# Shaping an antibody against a head-tail adaptor protein

The target is a head-tail adaptor protein from Bacillaceae. The site of interest consists mostly of strands and loops, with a little helix.

Target sequence: MNEYPHTIIFQQKTKIPDGSGGFTEDWATFKVVEALVQPLSGSKYFLAQQIQSKINYKIFMDFDSEINFKFRINYNGKILKIDAPIDQGGLEEVLCLLCVSEVSQ

The binder is an antibody Fv with a heavy and a light chain.

Starting design: VH: EVQLLESGGGLEQPGGSLRLSCVVSGFTFSDYLMNWVRQAPGKGLEWVAIIFRTGVYSYHADSVKGRFTISRDDSKNTLFLQMNNLRAEDTAVYYCTTNGESYDDEEDRFWGQGTLVTVSS VL: DIVMTQSPLSLPVSPGEPASISCRSTQSPSTKVVSDVDWYLQKPGQSPQLLIYLASDRASGVPDRFSGSGSGTYFTLKISRVEAEDFGVYYCVQDRHIPFTFGQGTKLEIK

Co-folded model of the target and the binder:
């Protein structure tokens, strides 16, 4: 049973030597993870109470203590910023990531 | 040009309450995670609380959990710290800070000048 | 919680001499590619000012006599030649895991 049908890439900002004694900044892959990516669509906003929140994705994965709010996520080219990592139920079994997409870009 | 201006500090008795404010200018406040950090006189720095960009989640140090509440009002570019049931060990200068969590720049570590809270009988 | 332990706590130095301050963590604030450790200088009566972020990157306007290094659980701030404006208290901090934690501070003072 595949509970996590999607692949996400956690990325961290890094400096890469440019060969001339300087650096460029880029996003390096930290970890590739199988996850459940759930968009919070406009229809979810219509069905739910009015929500004043920029959070538009929930991501579920196995708990991983190395993942925190400083990573960005690349999901099939879509960049997601982590607003809150939540240990679901406090049991260190499932991590829920509340994310904000870079919308319209 | 970046300014973080704390206010609301003062003298209070144990068990009392204070509300700190931090008014921000020079950056897009809604893009930043915001923190309170405190420093007791002659002592080191202690992280107190963080509130995330959307304001949905926040975390507090164990030493203040249940007594202090961090909040933000992005329409006023203002960060708050509600401090209830004050204790003598809460005496400190309180700083409003970012921890470099803008969308594009991890170097953005801005600090205010601090506001003094004194708790004594 | 990650405990950050600085050494030494007091560092007397004459201007023109080098200085080295270490910071050790009980858990790694590092990934394979970055370390989430910053260094600050607090001069008397002032707010802390950022010197180094991500263990080794100098903040804008910080002189190149300051350098940071380290990975895993051990981090070092070095000053190649101490100048008069460098005296004050230096703090390391990790901001990878909540609660964020500071070292105790190292007072750099005139010998």
């Amino acid at each position: 049973m595949n509970e996590y049908p999607h692949t996400i890439i956690f990325q961290q900002k890094t400096k890469i030597p440019d060969g001339s004694g300087g650096f460029t900044e880029d996003w390096a892959t930290f970890k590739v993870v199988e996850a459940l990516v759930q968009p919070l669509s406009g229809s979810k906003y219509f069905l739910a109470q009015q929500i004043q929140s920029k959070i538009n994705y929930k991501i579920f994965m196995d708990f991983d203590s190395e993942i925190n709010f400083k990573f960005r996520i690349n999901y099939n080219g879509k960049i997601l910023k982590i607003d809150a990592p939540i240990d679901q139920g406090g049991l260190e079994e499932v991590l829920c990531l509340l994310c904000v997409s870079e919308v319209s870009q | 040009e970046v300014q973080l201006l704390e206010s609301g500090g003062g003298l209070e008795q144990p068990g009392g309450s204070l509300r700190l404010s931090c008014v921000v200018s020079g950056f897009t406040f809604s893009d930043y995670l915001m923190n309170w950090v405190r420093q007791a006189p002659g002592k080191g720095l202690e992280w107190v609380a963080i509130i995330f960009r959307t304001g949905v989640y926040s975390y507090h140090a164990d030493s203040v959990k249940g007594r202090f509440t961090i909040s933000r009002d992005d329409s006023k570019n203002t960060l708050f710290l509600q401090m209830n049931n004050l204790r003598a060990e809460d005496t400190a200068v309180y700083y409003c800070t970012t921890n470099g969590e803008s969308y594009d720049d991890e170097e953005d570590r801005f600090w205010g000048q601090g506001t003094l809270v004194t708790v004594s009988s | 919680d990650i405990v950050m332990t600085q050494s030494p706590l007091s560092l007397p130095v004459s201007p023109g001499e080098p200085a080295s301050i270490s910071c050790r963590s009980t858990q790694s604030p590092s990934t394979k590619v970055v370390s989430d450790v910053d260094w600050y200088l607090q001069k008397p009566g002032q707010s802390p000012q950022l010197l180094i972020y991500l263990a080794s990157d100098r903040a804008s306007g910080v002189p190149d006599r300051f350098s940071g290094s380290g990975s895993g659980t051990y981090f070092t701030l070095k000053i190649s030649r101490v100048e008069a404006e460098d005296f004050g208290v230096y703090y390391c901090v990790q901001d990878r895991h909540i609660p964020f934690t500071f070292g105790q501070g190292t007072k750099l003072e005139i010998k």

Numbering runs sequentially along each chain. Every structure and binding effect here is computed, not measured. Each variant is built from and compared with the baseline, the best design so far. The first baseline is the starting design, which cannot be placed reliably on the target.

## The CDR-H2 and CDR-L1 loops

Problem: Heavy T54H and light T31H replace threonines whose contacts are unknown. Is this variant expected to keep, gain or lose binding?

Solution: It is likely to lose binding, so both threonines stay. The binder's position remains uncertain, leaving no contacts to explain the loss.

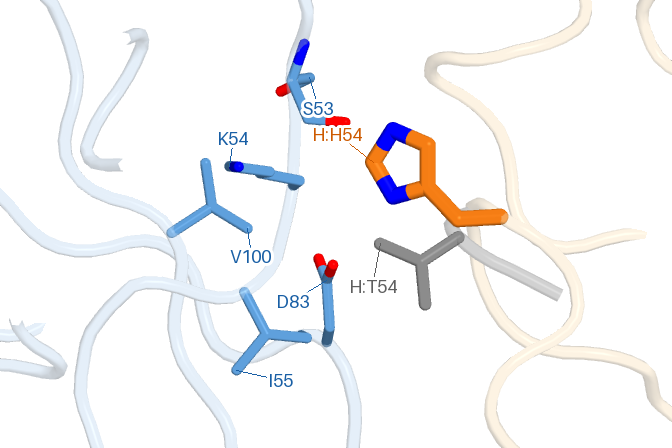
Heavy T54H, with the old side chain gray, the new one orange, and target Ser53, Lys54, Ile55, Asp83 and Val100 blue. These views use one predicted model apiece and draw its polar contacts as dashes; the text follows the consensus of the predictions, so the two can differ.

Problem: Heavy F52N and Y57M remove aromatic rings from CDR-H2, neither with an established partner. Is binding predicted to be compromised?

Solution: Yes, predicted binding is compromised, and the swaps are dropped. Without a dependable pose, the cause is unclear.

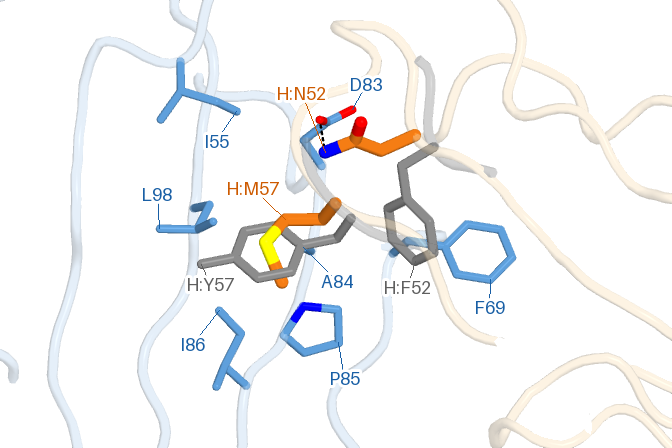
Heavy F52N and Y57M, with target residues including Ile55, Phe69, Asp83 and Pro85.

Problem: Light T31Q and V34H put larger polar side chains at CDR-L1 positions with no known contacts. How does this affect modelled recognition of the target?

Solution: Modelled recognition looks essentially the same. The binder still has no settled position, and the baseline stands.

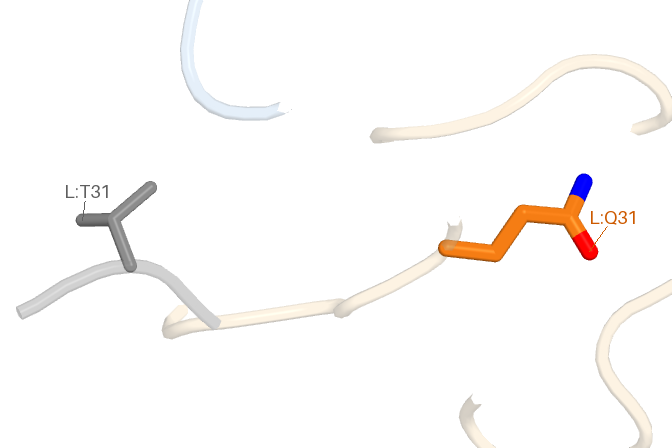
Light T31Q, with the old binder laid onto the new pose and no target residue near enough to draw.

Problem: Heavy F52Q alone trades a ring, its partners still unknown, for an amide. Should we expect binding to hold, rise or fall?

Solution: It is likely to fall, so heavy Phe52 stays. No trustworthy contacts emerge to say why.

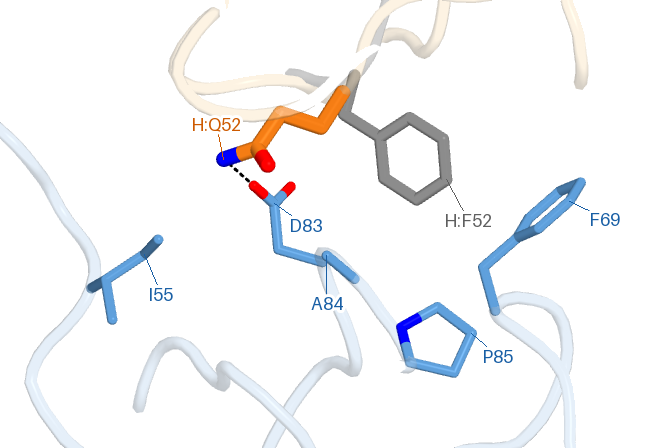
Heavy F52Q, with target Ile55, Phe69, Asp83, Ala84 and Pro85.

## CDR-H3 and the surrounding loops

Problem: Heavy S102Y puts a large aromatic side chain in place of a CDR-H3 serine with no established contacts. Does it compromise predicted binding?

Solution: It doesn't; predicted binding strengthens greatly, and this variant becomes the baseline. A credible pose appears, with heavy Tyr102 resting against target Gln12, Asn68, Lys70 and Phe71. It hydrogen-bonds to target Asn68, and its backbone pairs with those of target Lys13 and Lys70. Tyrosine may help the loop settle, though this does not show that the ring itself is required.

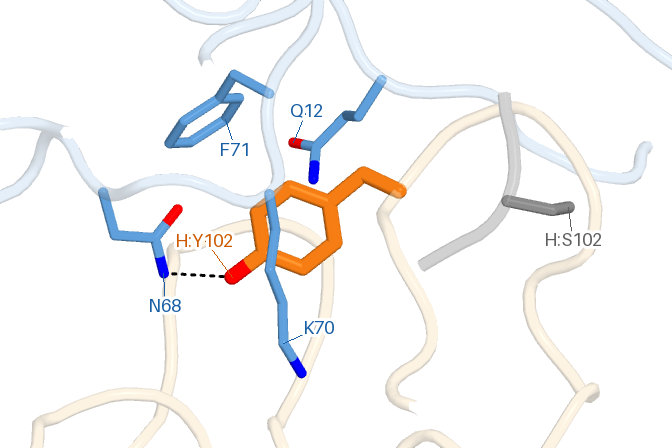
Heavy S102Y, with the old binder laid onto the new pose beside target Gln12, Asn68, Lys70 and Phe71.

Problem: Heavy Phe52 lies against target Phe69, Asp83, Ala84 and Pro85, while light Val33 only grazes target Gln12 and Thr14. What do heavy F52S and light V33F do to predicted recognition?

Solution: Predicted recognition improves, and both swaps join the baseline. Heavy Ser52 hydrogen-bonds to target Asp83, and light Phe33 spreads across target Gln12, Thr14, Ala28, Thr29 and Phe30. Light Lys32 now meets target Phe30 and bonds to its backbone, although heavy Tyr102 loses its bond to target Asn68. A hydroxyl plausibly suits the aspartate, and a ring covers the strands better than valine, but their contributions cannot be separated.

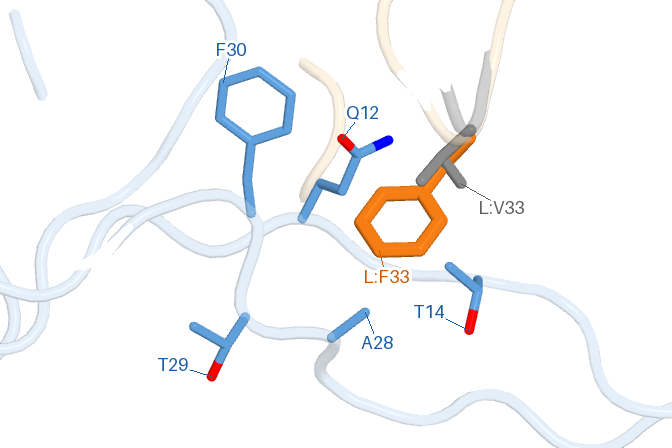
Light V33F, with target Gln12, Thr14, Ala28, Thr29 and Phe30.

Problem: Heavy Leu33 touches target Phe69, and heavy Tyr103 nestles among target Trp27, Lys70, Phe71, Arg72 and Lys81. Is the heavy L33I and Y103I variant expected to keep, gain or lose binding?

Solution: It is likely to lose binding and is set aside. Heavy Ile33 still reaches target Phe69, but heavy Ile103 merely brushes target Lys13. A flat ring probably fits the aromatic and long basic side chains here better than branched isoleucine.

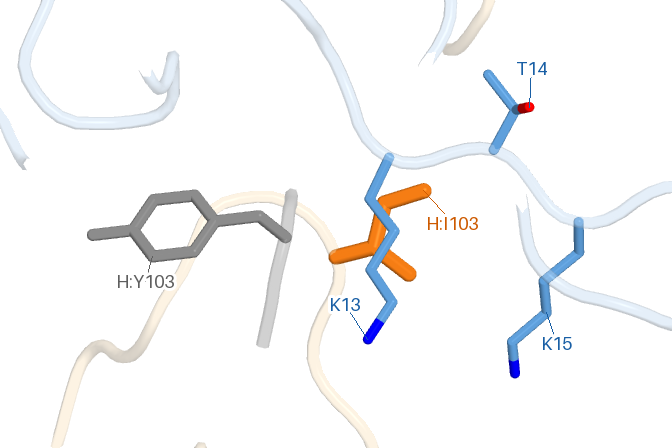
Heavy Y103I, with the old binder laid onto the new pose beside target Lys13, Thr14 and Lys15.

Problem: Heavy Y103I replaces that same tyrosine, now alongside heavy S58T, at a position with no lasting target contact. Is computed binding compromised?

Solution: Yes, computed binding weakens, and neither swap is kept. Heavy Thr58 finds no steady partner, and heavy Ile103 lies against only target Phe69 and Lys70. Both Y103I variants also separate heavy Tyr57 from target Ile86. The shared swap is the likely culprit, though it is not tested alone.

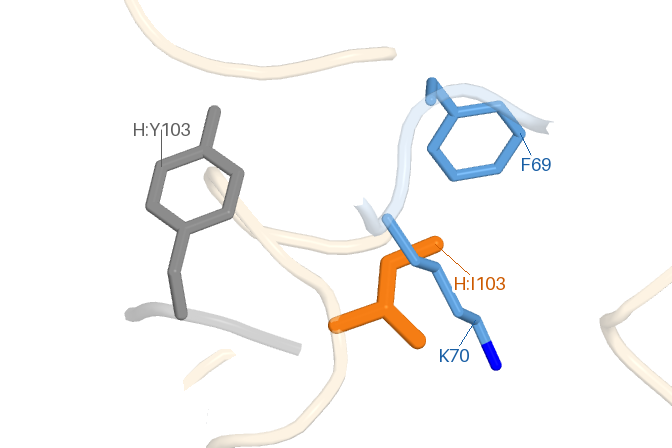
Heavy Y103I, with the old binder laid onto the new pose beside target Phe69 and Lys70.

## The light-chain loops and the target's Asp83 strand

Problem: Heavy Arg53 hydrogen-bonds to the backbone of target Ile82 and, through its own backbone, to target Asp83. Light Asp57 just reaches target Lys15. How do heavy R53A and light D57F affect modelled recognition?

Solution: It looks essentially the same in the model, so the baseline stays. Heavy Ala53 retains only the bond to target Asp83, which needs no side chain, and light Phe57 leans on target Lys15 and Phe23. Heavy Asp31 gains a salt bridge to target Lys54, while light Lys32 loses its bond to target Phe30. Gains and losses may cancel.

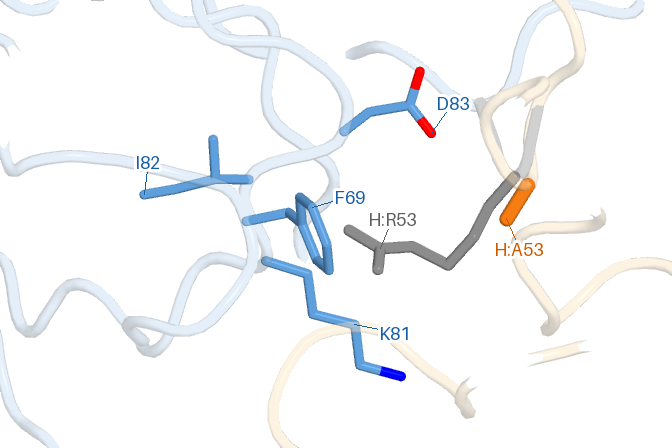
Heavy R53A, with target Phe69, Lys81, Ile82 and Asp83.

Problem: Light Thr31 sits against target Phe30. Should light T31M be expected to keep, gain or lose binding?

Solution: It is likely to lose binding, so threonine remains. Light Met31 reaches target Phe30 and Phe71, but light Phe33 loses its hold on target Phe30. The longer side chain may crowd out a more useful neighbour.

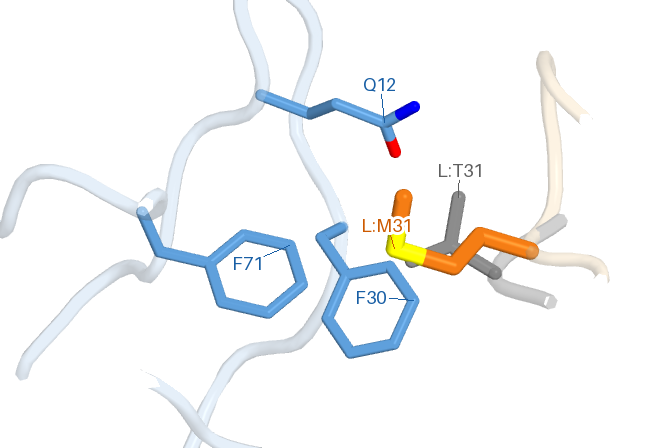
Light T31M, with target Gln12, Phe30 and Phe71.

Problem: Light Asp57 and His97 skim target Lys15 and Ser65, respectively. Do light D57F and H97Y compromise predicted binding?

Solution: No, predicted binding is intact, though about level, and neither swap is adopted. Light Phe57 covers target Lys15 and Phe23, while light Tyr97 only grazes target Ser65 and Glu66. These contacts seem to add little overall.

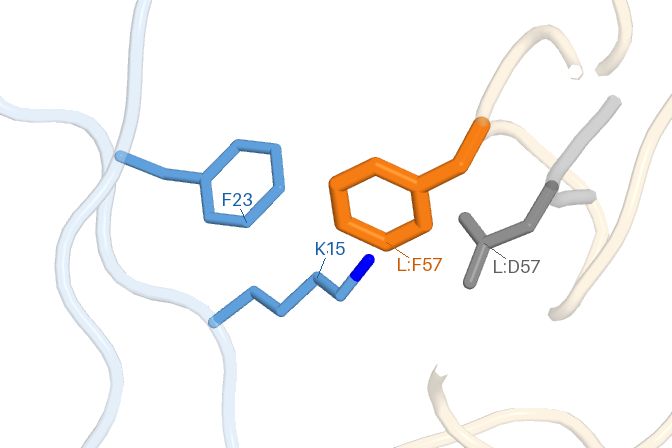
Light D57F, with target Lys15 and Phe23.

Problem: Heavy D105S removes a charge with no steady target partner, and light D57F again replaces the aspartate near target Lys15. What happens to computed recognition?

Solution: Computed recognition hardly changes, and the baseline holds. Heavy Ser105 also lacks a partner, light Phe57 meets target Lys15 and Phe23, and light Tyr53 gains a hydrogen bond to target Lys15. No pairing with D57F brings a clear benefit, suggesting that extra packing here matters little.

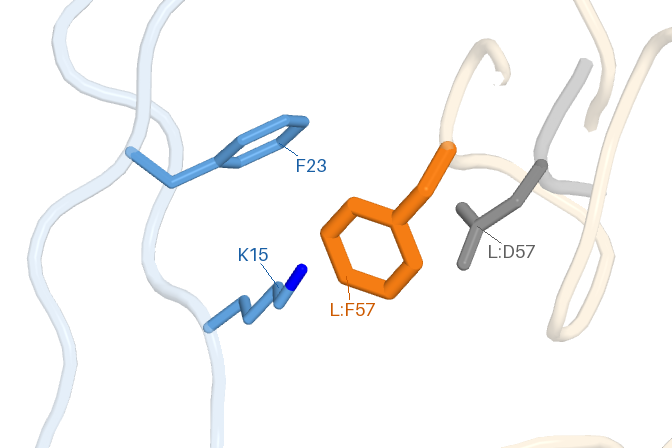
Light D57F, shown beside target Lys15 and Phe23.

Problem: Heavy Ser52 touches and hydrogen-bonds to target Asp83. With heavy S52N, is binding expected to hold, rise or fall?

Solution: It is likely to fall, so serine stays. Heavy Asn52 makes the same contacts, but heavy Thr54 loses its backbone bond to target Asp83. The bulkier amide probably disturbs the loop's fit around the aspartate.

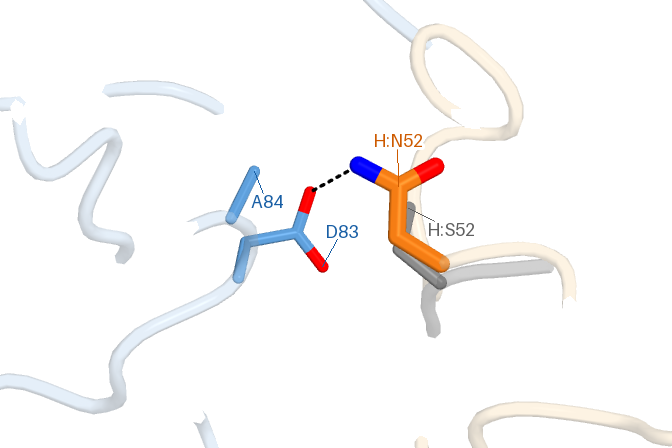
Heavy S52N, with target Asp83 and Ala84.

Problem: Light Lys32 lies along target Phe30 and hydrogen-bonds to its backbone. Is light K32F predicted to compromise binding?

Solution: Yes, predicted binding is compromised, and lysine is retained. Light Phe32 makes only glancing contact with target Thr29 and Phe30, the hydrogen bond disappears, and light Phe33 comes off target Phe30. A rigid ring apparently cannot replace a flexible chain with a polar tip.

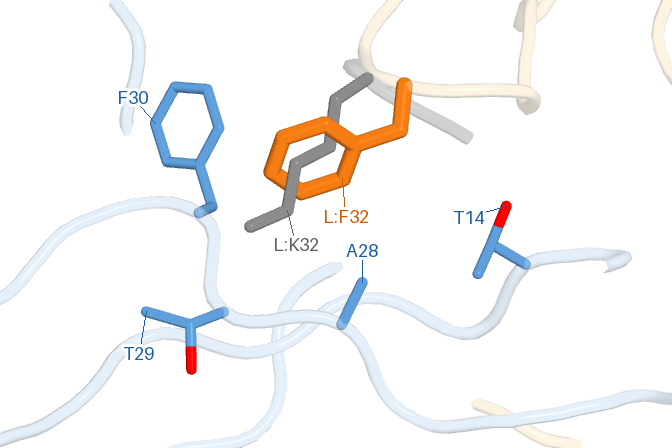
Light K32F, with the old binder laid onto the new pose beside target Thr14, Ala28, Thr29 and Phe30.

## The heavy-chain face

Problem: Heavy Asn99 touches target Phe69, while light Tyr53, in the framework, has no regular target contact. How do heavy N99L and light Y53V affect predicted recognition?

Solution: Predicted recognition looks much the same, so neither is carried forward. Neither new residue steadily engages the target, but hydrogen bonds form from heavy Arg53 to target Phe69 and from heavy Glu101 to target Lys70, perhaps compensating.

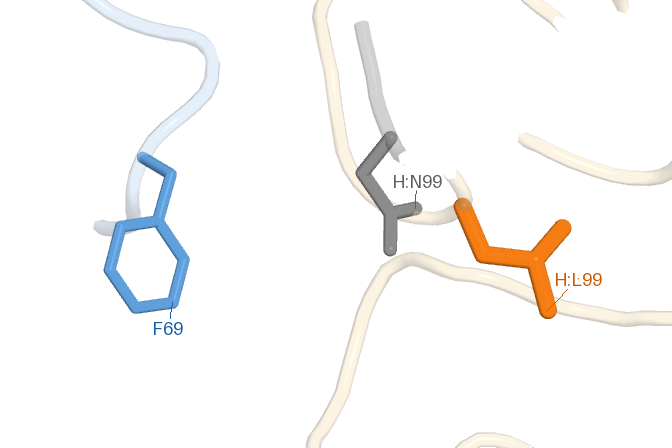
Heavy N99L, with target Phe69.

Problem: Heavy Val56 rests on target Ile55. Is the heavy V56E variant expected to keep, gain or lose binding?

Solution: It is likely to lose binding, and valine stays. Heavy Glu56 still touches target Ile55 and adds a hydrogen bond to target Ser53, which may not repay the cost of placing a charge against a hydrophobic residue. Heavy Glu101 also gains a salt bridge to target Lys81 but approaches the like charge of target Glu102, complicating the picture.

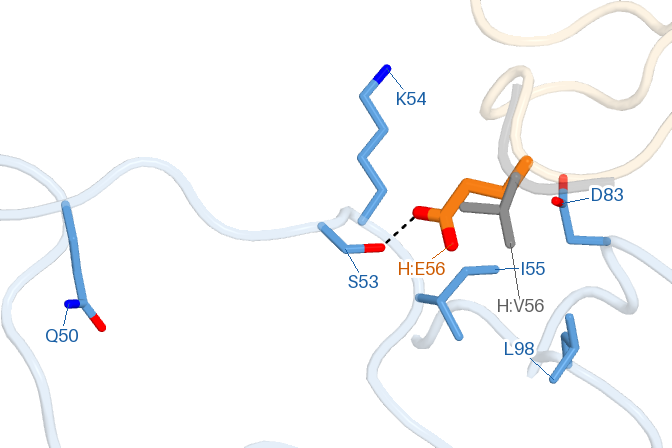
Heavy V56E, with target residues including Ser53, Lys54, Ile55 and Asp83.

Problem: Heavy Arg53 bonds to target Ile82 and Asp83. Heavy Tyr102 presses on target Gln12, Lys70 and Phe71 and pairs with the backbones of target Lys13 and Lys70. Do heavy R53A and Y102G compromise predicted binding?

Solution: They don't; they strengthen predicted binding and enter the baseline. Heavy Ala53 keeps its backbone bond to target Asp83, while heavy Gly102 scarcely meets target Phe69 and Lys70. The backbones of heavy Asp31 and Glu101 now bond to target Lys81, though light Lys32 loses its bond to target Phe30. Glycine may allow a loop shape that serine and tyrosine disfavor, but neither swap is tested alone, so the credit belongs to the pair.

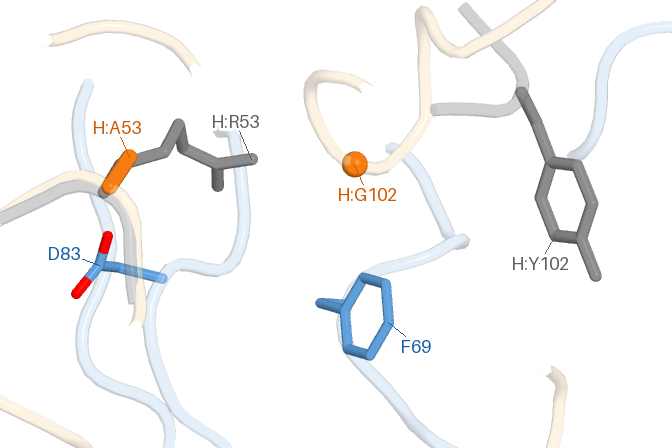
Heavy R53A and Y102G, with the old binder laid onto the new pose beside target Phe69 and Asp83.

## The whole interface

This last variant is the best overall, with a confidently modelled interface and far better predicted binding than the start. Its net swaps are heavy F52S, R53A and S102G, and light V33F.

Final design: VH: EVQLLESGGGLEQPGGSLRLSCVVSGFTFSDYLMNWVRQAPGKGLEWVAIISATGVYSYHADSVKGRFTISRDDSKNTLFLQMNNLRAEDTAVYYCTTNGEGYDDEEDRFWGQGTLVTVSS VL: DIVMTQSPLSLPVSPGEPASISCRSTQSPSTKFVSDVDWYLQKPGQSPQLLIYLASDRASGVPDRFSGSGSGTYFTLKISRVEAEDFGVYYCVQDRHIPFTFGQGTKLEIK

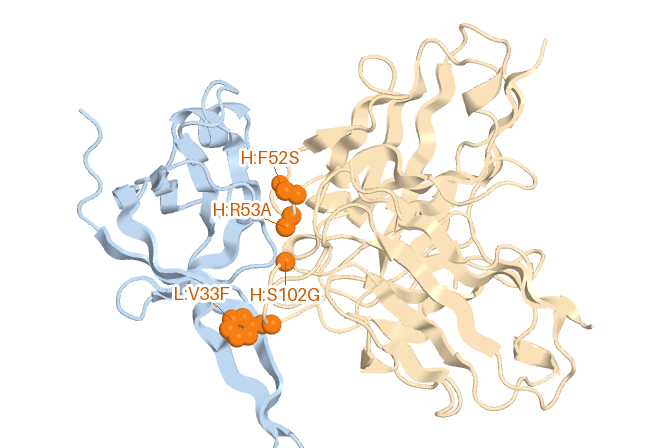
The final complex, with the target pale blue, the binder pale orange and side chains that differ from the start as orange spheres.

On the heavy chain, the predictions favor a compact polar grip on target Asp83, supplied by Ser52, Thr54 and the backbone of Ala53. They favor hydrophobic heavy Val56 against target Ile55, and apparently an aromatic ring at heavy 103 among target Trp27, Phe71, Arg72 and Lys81. At heavy 102, tyrosine fares far better than serine, yet glycine paired with heavy Ala53 fares better still.

On the light chain, they favor small Thr31, flexible Lys32 and aromatic Phe33 around target Phe30. The final model also sets light Asp36 and Asp95 against target Lys70, heavy Asp104 against target Lys13, and heavy Leu33 and light Phe100 against target Phe69, although no variant isolates these contacts.

The predictions argue against enlarging heavy Ser52 to an amide, putting a negative charge at heavy 56, replacing heavy Tyr103 with isoleucine, or crowding light 31 and 32 with large hydrophobic side chains.